Mutating an antibody Fv against a tapeworm dynein light chain

The starting design was an antibody Fv that sat across a mostly helical face of a dynein light chain from Taeniidae. Every structure and every shift in binding described here came from computation, not experiment.

Target sequence: MAFGDVRRHSTGYSGTRWPPTRVIIRITDMTEEMQKMAVNTASDALESCHKLGDIAAFIKKSFDVQLYSGWMCVVGRSFGSQVTHQIQHYIYFFIRDLAILLWKCD

Starting design: VH: QVQLQESGPGLVKPSETLSLTCAVSGYSISGDYILGWIRQPPGKGLEWIGSINNSEFEIYNPSLKSRVTISVDTSKNQFSLKLSSVTAADTAVYYCAGRTGSPGAFDNWGQGTLVTVSS VL: QSVLTQPPSVSAAPGQKVTISCSGSSSKSGFFAVSWYQQLPGTAPKKLIYDSSKRPSGIPDRFSGSKSGTSATLGITGLQTGDEADYYCGTLTSRPLVVFGGGTKLEIK

Predicted structure:
């Protein structure tokens, strides 16, 4: 598996195009500005952290501090999910081969 | 209703640690409350230092992150700021400000406290 | 470093109206919900506008805010001498970081 190829320098939103070429947004009800926030926070997490659990924690903590509590985050290469979320507070996206699910609980 | 008051030494020597406390009254910070520290050098604009929530999750201005720590003491209903290795560039009025409303907006501001870093 | 650009000053006579602009440096960096603050001389900032266009309780409706793309505008009508102050915009970037504009001095006269 190319699972461990979550390496820094090739991730993140460059600010030139939306979405960045290495990002695939699969499902979201967020505004575009919120989607950018999710992608950029995830990119920063990938640069700062190596373990998938630490990446998820980084994203959740950043959103909890700036956008109030109740955020949840899952990061992995393959998973199923079904969650309940507040309106306009859900995104499922990929950065390269990592799937990221971020939502705010009811 | 909610009131914030900064306190701490007004004079700090270069290379030492600036340490401030923000006392919150009229609201329990054990609720969903976000506290930010903002500073303003004399005659200049506002600079966000960092924010912390009631669960002690912190986010900092990258330009200051290596030198700053924000903490909370829910039993005293207080927040604190420590800024290490200060220089004259850290001379500013320091404000604490809270958010209970929309993201990115600070609802209640303390009156501010001037901290001078004298060489 | 201000990510947000404001004119350094604006001026107008009592009773007139002014607008103060706030521009983000890049739409790709984010320009989320905009807030505006009034800072009277020698005092702490006070929130005038949040979520780009909403007024807190106690702020008169002669203060208004709007946002389009990476630009936001504070409007003040019926200017009074007590409105002479510095005005700052603030926002969350897409990183999410809090940033303020450089401030605009409003002179009444």
């Amino acid at each position: 598996m190319a699972f461990g190829d979550v390496r820094r320098h090739s991730t993140g939103y460059s600010g030139t195009r939306w979405p960045p070429t290495r990002v695939i947004i699969r499902i979201t009800d967020m505004t575009e500005e919120m989607q950018k926030m999710a992608v950029n926070t995830a990119s920063d997490a990938l640069e700062s952290c190596h373990k998938l659990g630490d990446i998820a924690a980084f994203i959740k903590k950043s959103f909890d501090v700036q956008l109030y509590s109740g955020w949840m985050c899952v990061v992995g290469r393959s998973f199923g999910s079904q969650v309940t979320h507040q309106i306009q507070h859900y995104i499922y996206f990929f950065i390269r081969d990592l799937a990221i699910l971020l939502w705010k609980c009811d | 209703q909610v009131q914030l008051q900064e306190s701490g030494p007004g004079l700090v020597k270069p290379s030492e640690t600036l340490s401030l406390t923000c006392a919150v009254s009229g609201y329990s910070i054990s609720g969903d409350y976000i506290l930010g520290w903002i500073r303003q050098p004399p005659g200049k604009g506002l600079e966000w230092i960092g924010s912390i929530n009631n669960s002690e999750f912190e986010i900092y201005n990258p330009s200051l992150k290596s030198r700053v720590t924000i903490s909370v003491d829910t039993s005293k209903n207080q927040f604190s700021l420590k800024l290490s290795s200060v220089t004259a560039a850290d001379t500013a009025v320091y404000y604490c400000a809270g958010r209970t409303g929309s993201p990115g907006a600070f609802d209640n501001w303390g009156q501010g406290t001037l901290v001078t870093v004298s060489s | 470093q201000s990510v947000l650009t404001q004119p350094p000053s604006v001026s107008a006579a009592p009773g007139q109206k002014v607008t103060i602009s706030c521009s983000g440096s890049s739409s790709k960096s984010g320009f989320f919900a905009v807030s505006w603050y009034q800072q009277l001389p020698g005092t702490a900032p006070k929130k005038l506008i949040y979520d780009s266009s909403k007024r807190p309780s106690g702020i008169p409706d002669r203060f208004s805010g709007s946002k389009s793309g990476t630009s936001a505008t504070l409007g003040i009508t019926g200017l009074q001498t007590g409105d002479e102050a510095d005005y700052y915009c603030g926002t969350l970037t897409s990183r999410p970081l809090v940033v303020f504009g450089g401030g605009t001095k409003l002179e009444i006269k």

Numbering runs sequentially along each chain, and "heavy-chain" and "light-chain" always refer to the antibody. Heavy-chain F57 and I59, in CDR-H2, covered the target between K60 and Q66, while heavy-chain R99 hydrogen-bonded to target Q66 and the V65 backbone. Light-chain F32 lay against target E33, M34 and M37, with CDR-L3 alongside. Each candidate was made from, and compared with, the best design so far, called the template.

The first candidate, heavy-chain D32Y/I59T with light-chain S27H, ranked far lower. Heavy-chain D32 had rested on target Y68 and I59 on V65 and Q66, whereas light-chain S27 only grazed target K36. No reliable pose emerged. Threonine may have offered too little hydrophobic surface, but the mutations could not be judged separately.

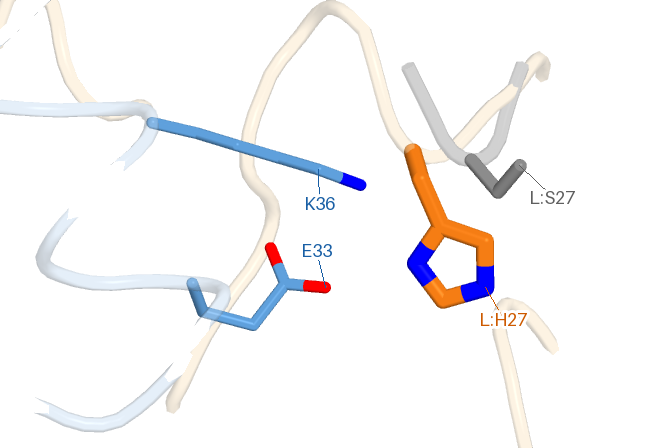
Light-chain S27H overlaid on the template's pose near target E33 and K36, with the old side chain gray, the new one orange and target residues blue. Only one of the repeated predictions is pictured each time, with dashes for its possible hydrogen bonds; the discussion ignores those that don't recur across predictions.

Light-chain S94L/P96T left predicted binding essentially unchanged. In CDR-L3, leucine gave up serine's hydrogen bond to target N40, stayed against K36 and reached E33. Threonine kept proline's contacts with target M37 and Q66, including the backbone hydrogen bond. Gains elsewhere, such as a salt bridge from light-chain K67 to target E33, may have offset the loss. The template stayed.

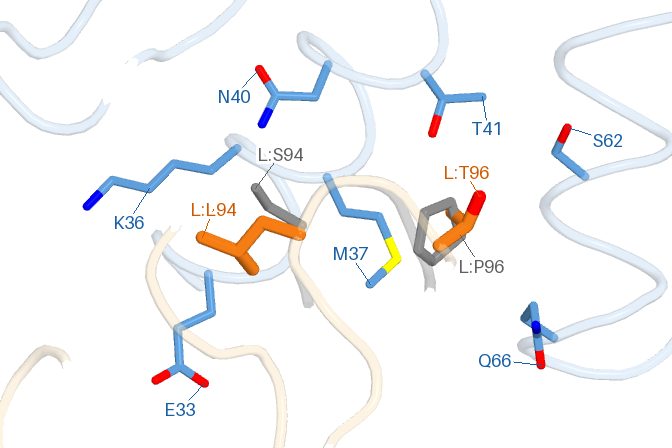
Light-chain S94L/P96T with target E33, K36, M37, N40 and Q66.

Heavy-chain N53R/I59E underperformed badly in silico. N53 had only brushed target D64 and V65, while I59 lay directly on V65 and Q66. The candidate found no dependable placement, possibly because charged side chains suit the surroundings of a valine poorly.

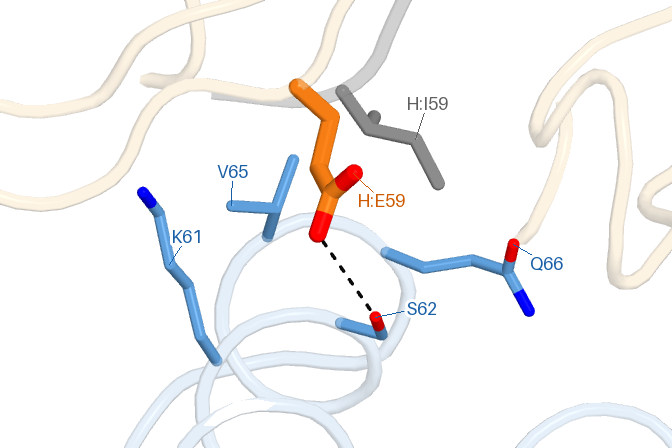
Heavy-chain I59E with target K61, S62, V65 and Q66.

Heavy-chain D32A with light-chain L92F came out far behind in the prediction. Alanine shortened the CDR-H1 side chain touching target Y68, and phenylalanine enlarged the CDR-L3 side chain against target Q66. Lost contact or crowding could have been responsible, but there was no trustworthy pose to inspect.

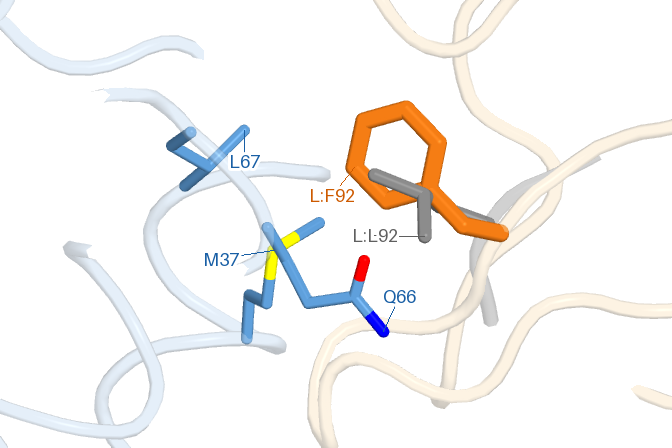
Light-chain L92F overlaid on the template's pose beside target M37, Q66 and L67.

With heavy-chain F57W/I59F, predicted binding was much weaker. F57 had covered target K60, K61 and D64, next to I59 on V65 and Q66. Both replacements were hydrophobic, yet the complex could not be modelled with confidence, suggesting that shape mattered here as well as hydrophobicity.

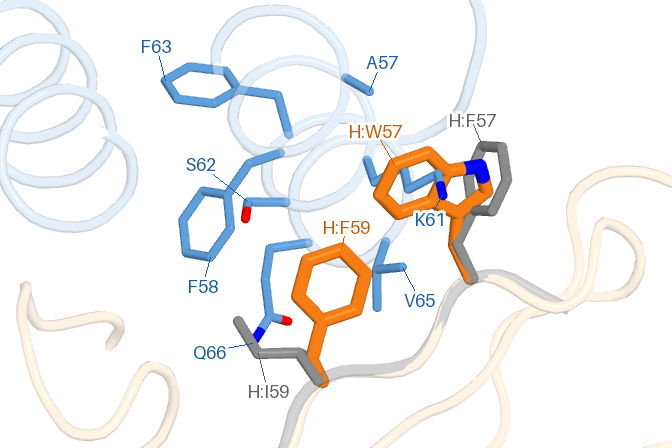
Heavy-chain F57W/I59F overlaid on the template's pose near target F58, K61, S62, V65 and Q66.

Heavy-chain S55D with light-chain K28N ranked higher and became the template. Position 55 in CDR-H2 had no consistent contact before or after. In CDR-L1, the lysine had lain against target G15, while the asparagine merely grazed Y13. The pose shifted: heavy-chain F57 exchanged target K60 and D64 for F58 and S62, heavy-chain I59 also reached S62, and heavy-chain I34 left Y68. This reseating may explain the gain, though neither mutation could be credited alone.

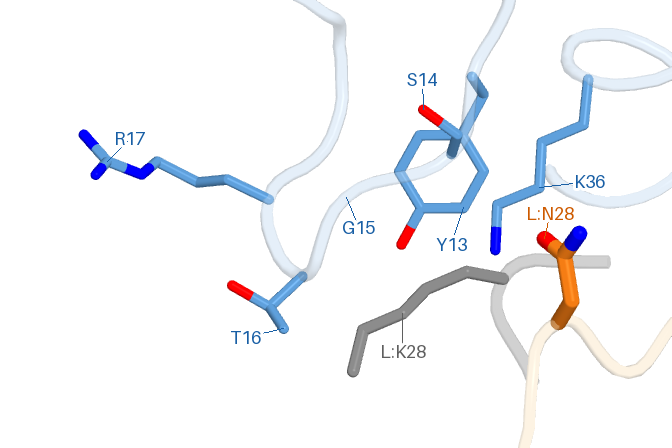
Light-chain K28N near target Y13 and G15.

Heavy-chain S51E with light-chain D51G/T93L fell far behind that template in the prediction. The glutamate, where serine had hardly reached target V65, pressed against it and hydrogen-bonded to Q66. However, glycine removed the hydrogen bond from light-chain D51 to target Y68, and light-chain L92 lost target L67. Light-chain position 93 stayed marginal to target M37. Those losses, or the cost of burying a charge, plausibly outweighed the new bond.

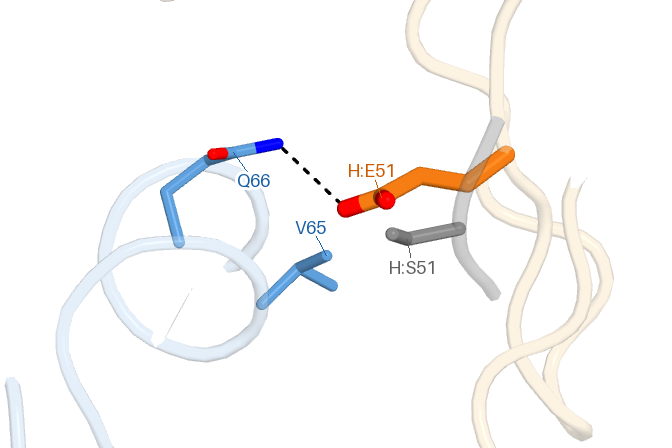
Heavy-chain S51E with target V65 and Q66.

Heavy-chain I34V with light-chain R95N outperformed the template in silico and replaced it. The smaller valine kept isoleucine's contact with target V65. Light-chain R95 had originally formed a salt bridge with target D44, but by now only skimmed N40 and D44, as did the asparagine. A new hydrogen bond from neighboring light-chain S94 to the target E33 backbone may have helped.

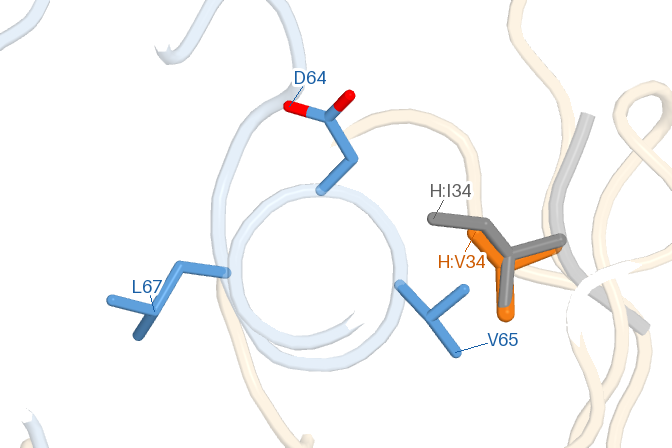
Heavy-chain I34V with target D64, V65 and L67.

Predicted binding became far weaker with heavy-chain I59E and light-chain S94T. The isoleucine had spanned target S62, V65 and Q66, and the serine had hydrogen-bonded to target E33 and N40. No credible pose remained. Both candidates carrying I59E had now ended this way, casting suspicion on the glutamate without clearing the threonine.

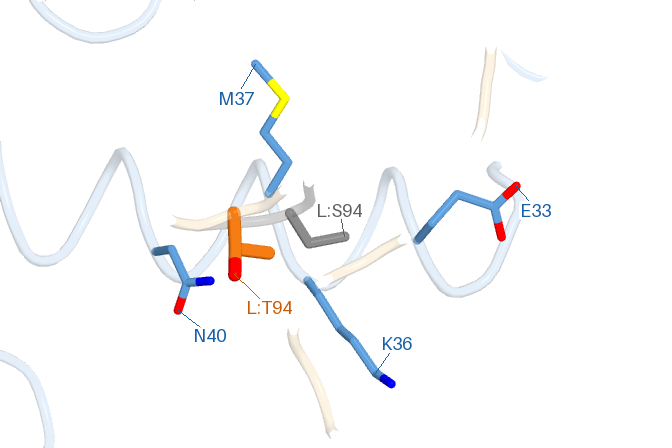
Light-chain S94T overlaid on the template's pose by target E33, K36, M37 and N40.

Heavy-chain D32N/F57S ranked much lower. Asparagine preserved the hydrogen bond that D32 now made to target S69. Serine, however, touched only target K61, where phenylalanine had covered F58, K61, S62 and V65. Light-chain contacts with target E33 and M37 also slipped. Removing the aromatic ring was the likelier cause.

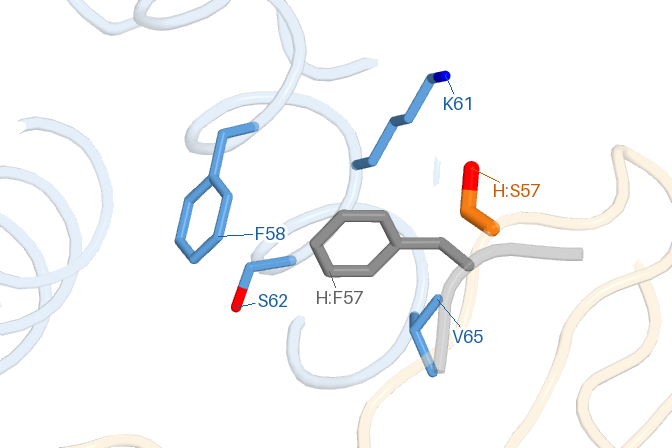
Heavy-chain F57S with target F58, K61, S62 and V65.

Heavy-chain F57W with light-chain L92T underperformed by a wide margin in silico. Tryptophan reached the same target residues as phenylalanine, while threonine kept Q66 but lost L67. The pose moved, separating heavy-chain V34 from target V65, heavy-chain I59 from S62 and light-chain S94 from M37. The larger ring may have displaced its neighbors, or the shorter threonine may have left a gap.

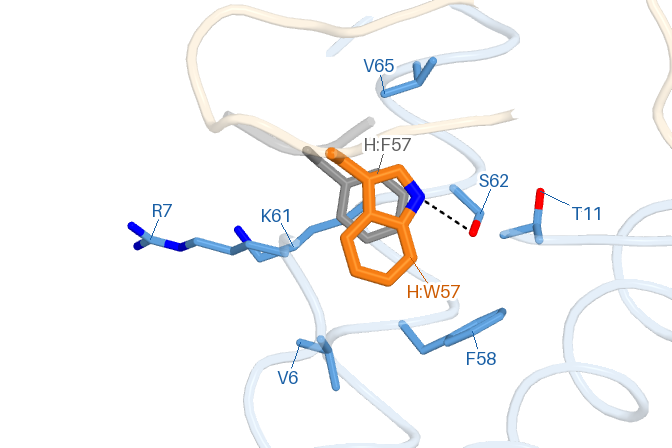
Heavy-chain F57W with target F58, K61, S62 and V65.

Heavy-chain D32T/R99P came out behind in the prediction. D32 had hydrogen-bonded to target S69, and R99, in CDR-H3, to the V65 backbone. Neither replacement held a lasting contact. Proline has no donor to offer a backbone carbonyl, and the missing bonds probably contributed to the decline.

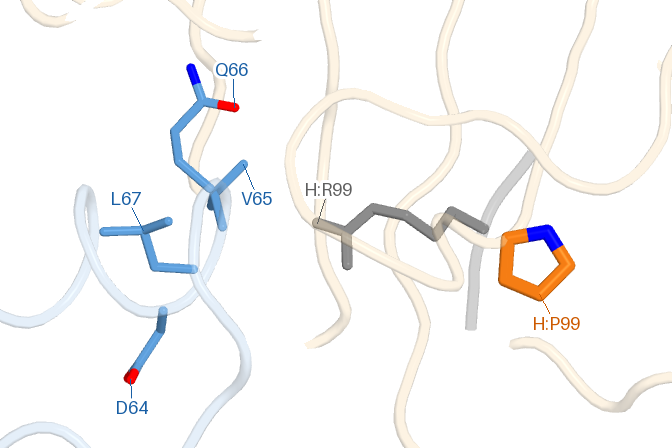
Heavy-chain R99P with target D64, V65, Q66 and L67.

For light-chain L92G/P96M, predicted binding was much weaker. L92 had lain on target Q66 and L67, and P96 on M37 and Q66. The resulting pose was too uncertain to read. Glycine removed a packing side chain, and methionine may have been too long for a position that had tolerated compact threonine.

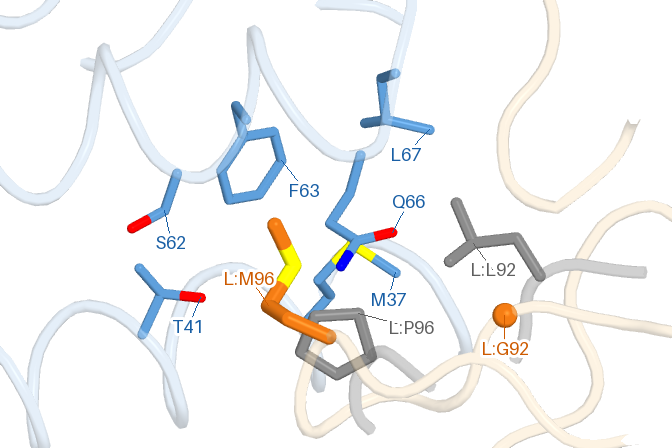
Light-chain L92G/P96M with target M37, Q66 and L67.

Heavy-chain R99Y/S102I with light-chain P96E ranked far lower. It replaced the arginine bonded to the target V65 backbone, enlarged a serine at the fringe of Y68, and put a charge where proline had met M37 and Q66. Any of these could have been disruptive, and no convincing pose was available to distinguish them.

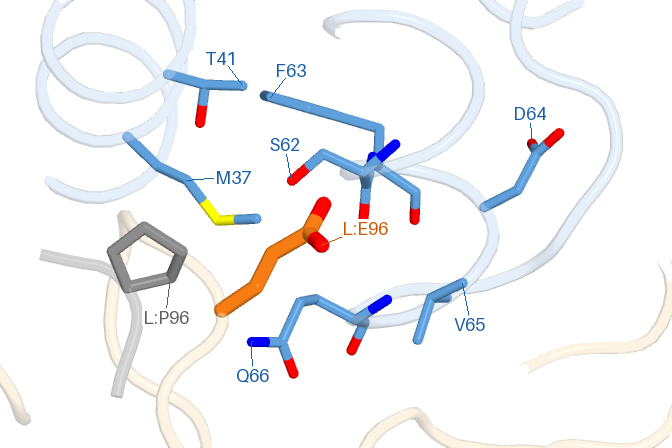
Light-chain P96E overlaid on the template's pose near target M37 and Q66.

Heavy-chain L35W/A105S with light-chain F31Y came out ahead in the prediction and was kept. Neither heavy-chain position engaged the target consistently, and light-chain position 31 only brushed target E33, before and after. Heavy-chain D32 even lost its bond to target S69. The contacts did not explain the gain.

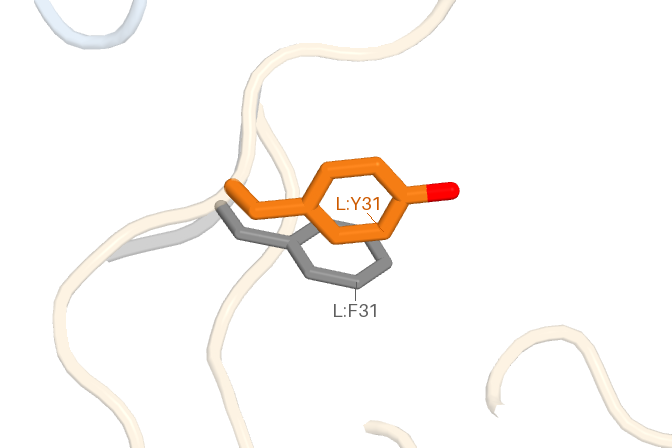
Light-chain F31Y, with no target residue close enough to be drawn.

That candidate was the best overall, combining heavy-chain I34V/L35W/S55D/A105S with light-chain K28N/F31Y/R95N. It ranked far higher than the start, and its interface was confidently modelled, now including a salt bridge from heavy-chain D55 to target K61.

Final design: VH: QVQLQESGPGLVKPSETLSLTCAVSGYSISGDYVWGWIRQPPGKGLEWIGSINNDEFEIYNPSLKSRVTISVDTSKNQFSLKLSSVTAADTAVYYCAGRTGSPGSFDNWGQGTLVTVSS VL: QSVLTQPPSVSAAPGQKVTISCSGSSSNSGYFAVSWYQQLPGTAPKKLIYDSSKRPSGIPDRFSGSKSGTSATLGITGLQTGDEADYYCGTLTSNPLVVFGGGTKLEIK

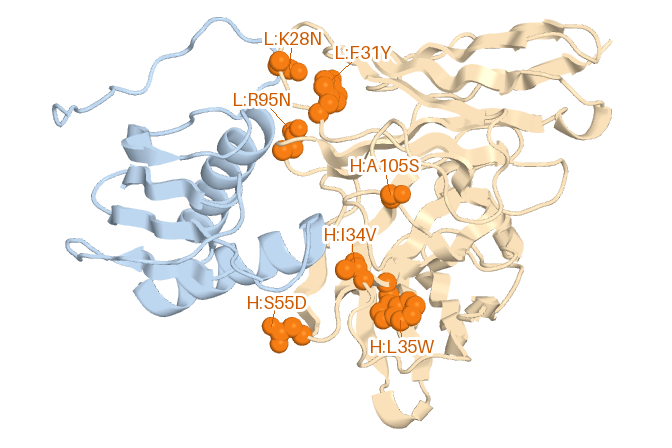
The final complex, with the target pale blue, the binder pale orange and side chains that differ from the start as orange spheres.

Against this target, the predictions favored closely fitted hydrophobic side chains: heavy-chain F57 over target F58, K61, S62 and V65, heavy-chain I59 and V34 at V65, and light-chain L92 at Q66. Heavy-chain P103 covered target L67 and Y68, light-chain F32 covered M34 and M37, and light-chain position 96 suited a compact proline or threonine. Polar support came from heavy-chain R99 bonding to the target V65 and L67 backbone, light-chain S94 to E33 and N40, and the acidic heavy-chain D55 beside K61.

Because mutations came in groups, the warnings are tentative. The predictions disfavored adding charge directly on target V65 or M37, resizing heavy-chain F57, I59 or light-chain L92, and replacing heavy-chain D32 or R99. They favored keeping the central contacts while making conservative or peripheral changes around them.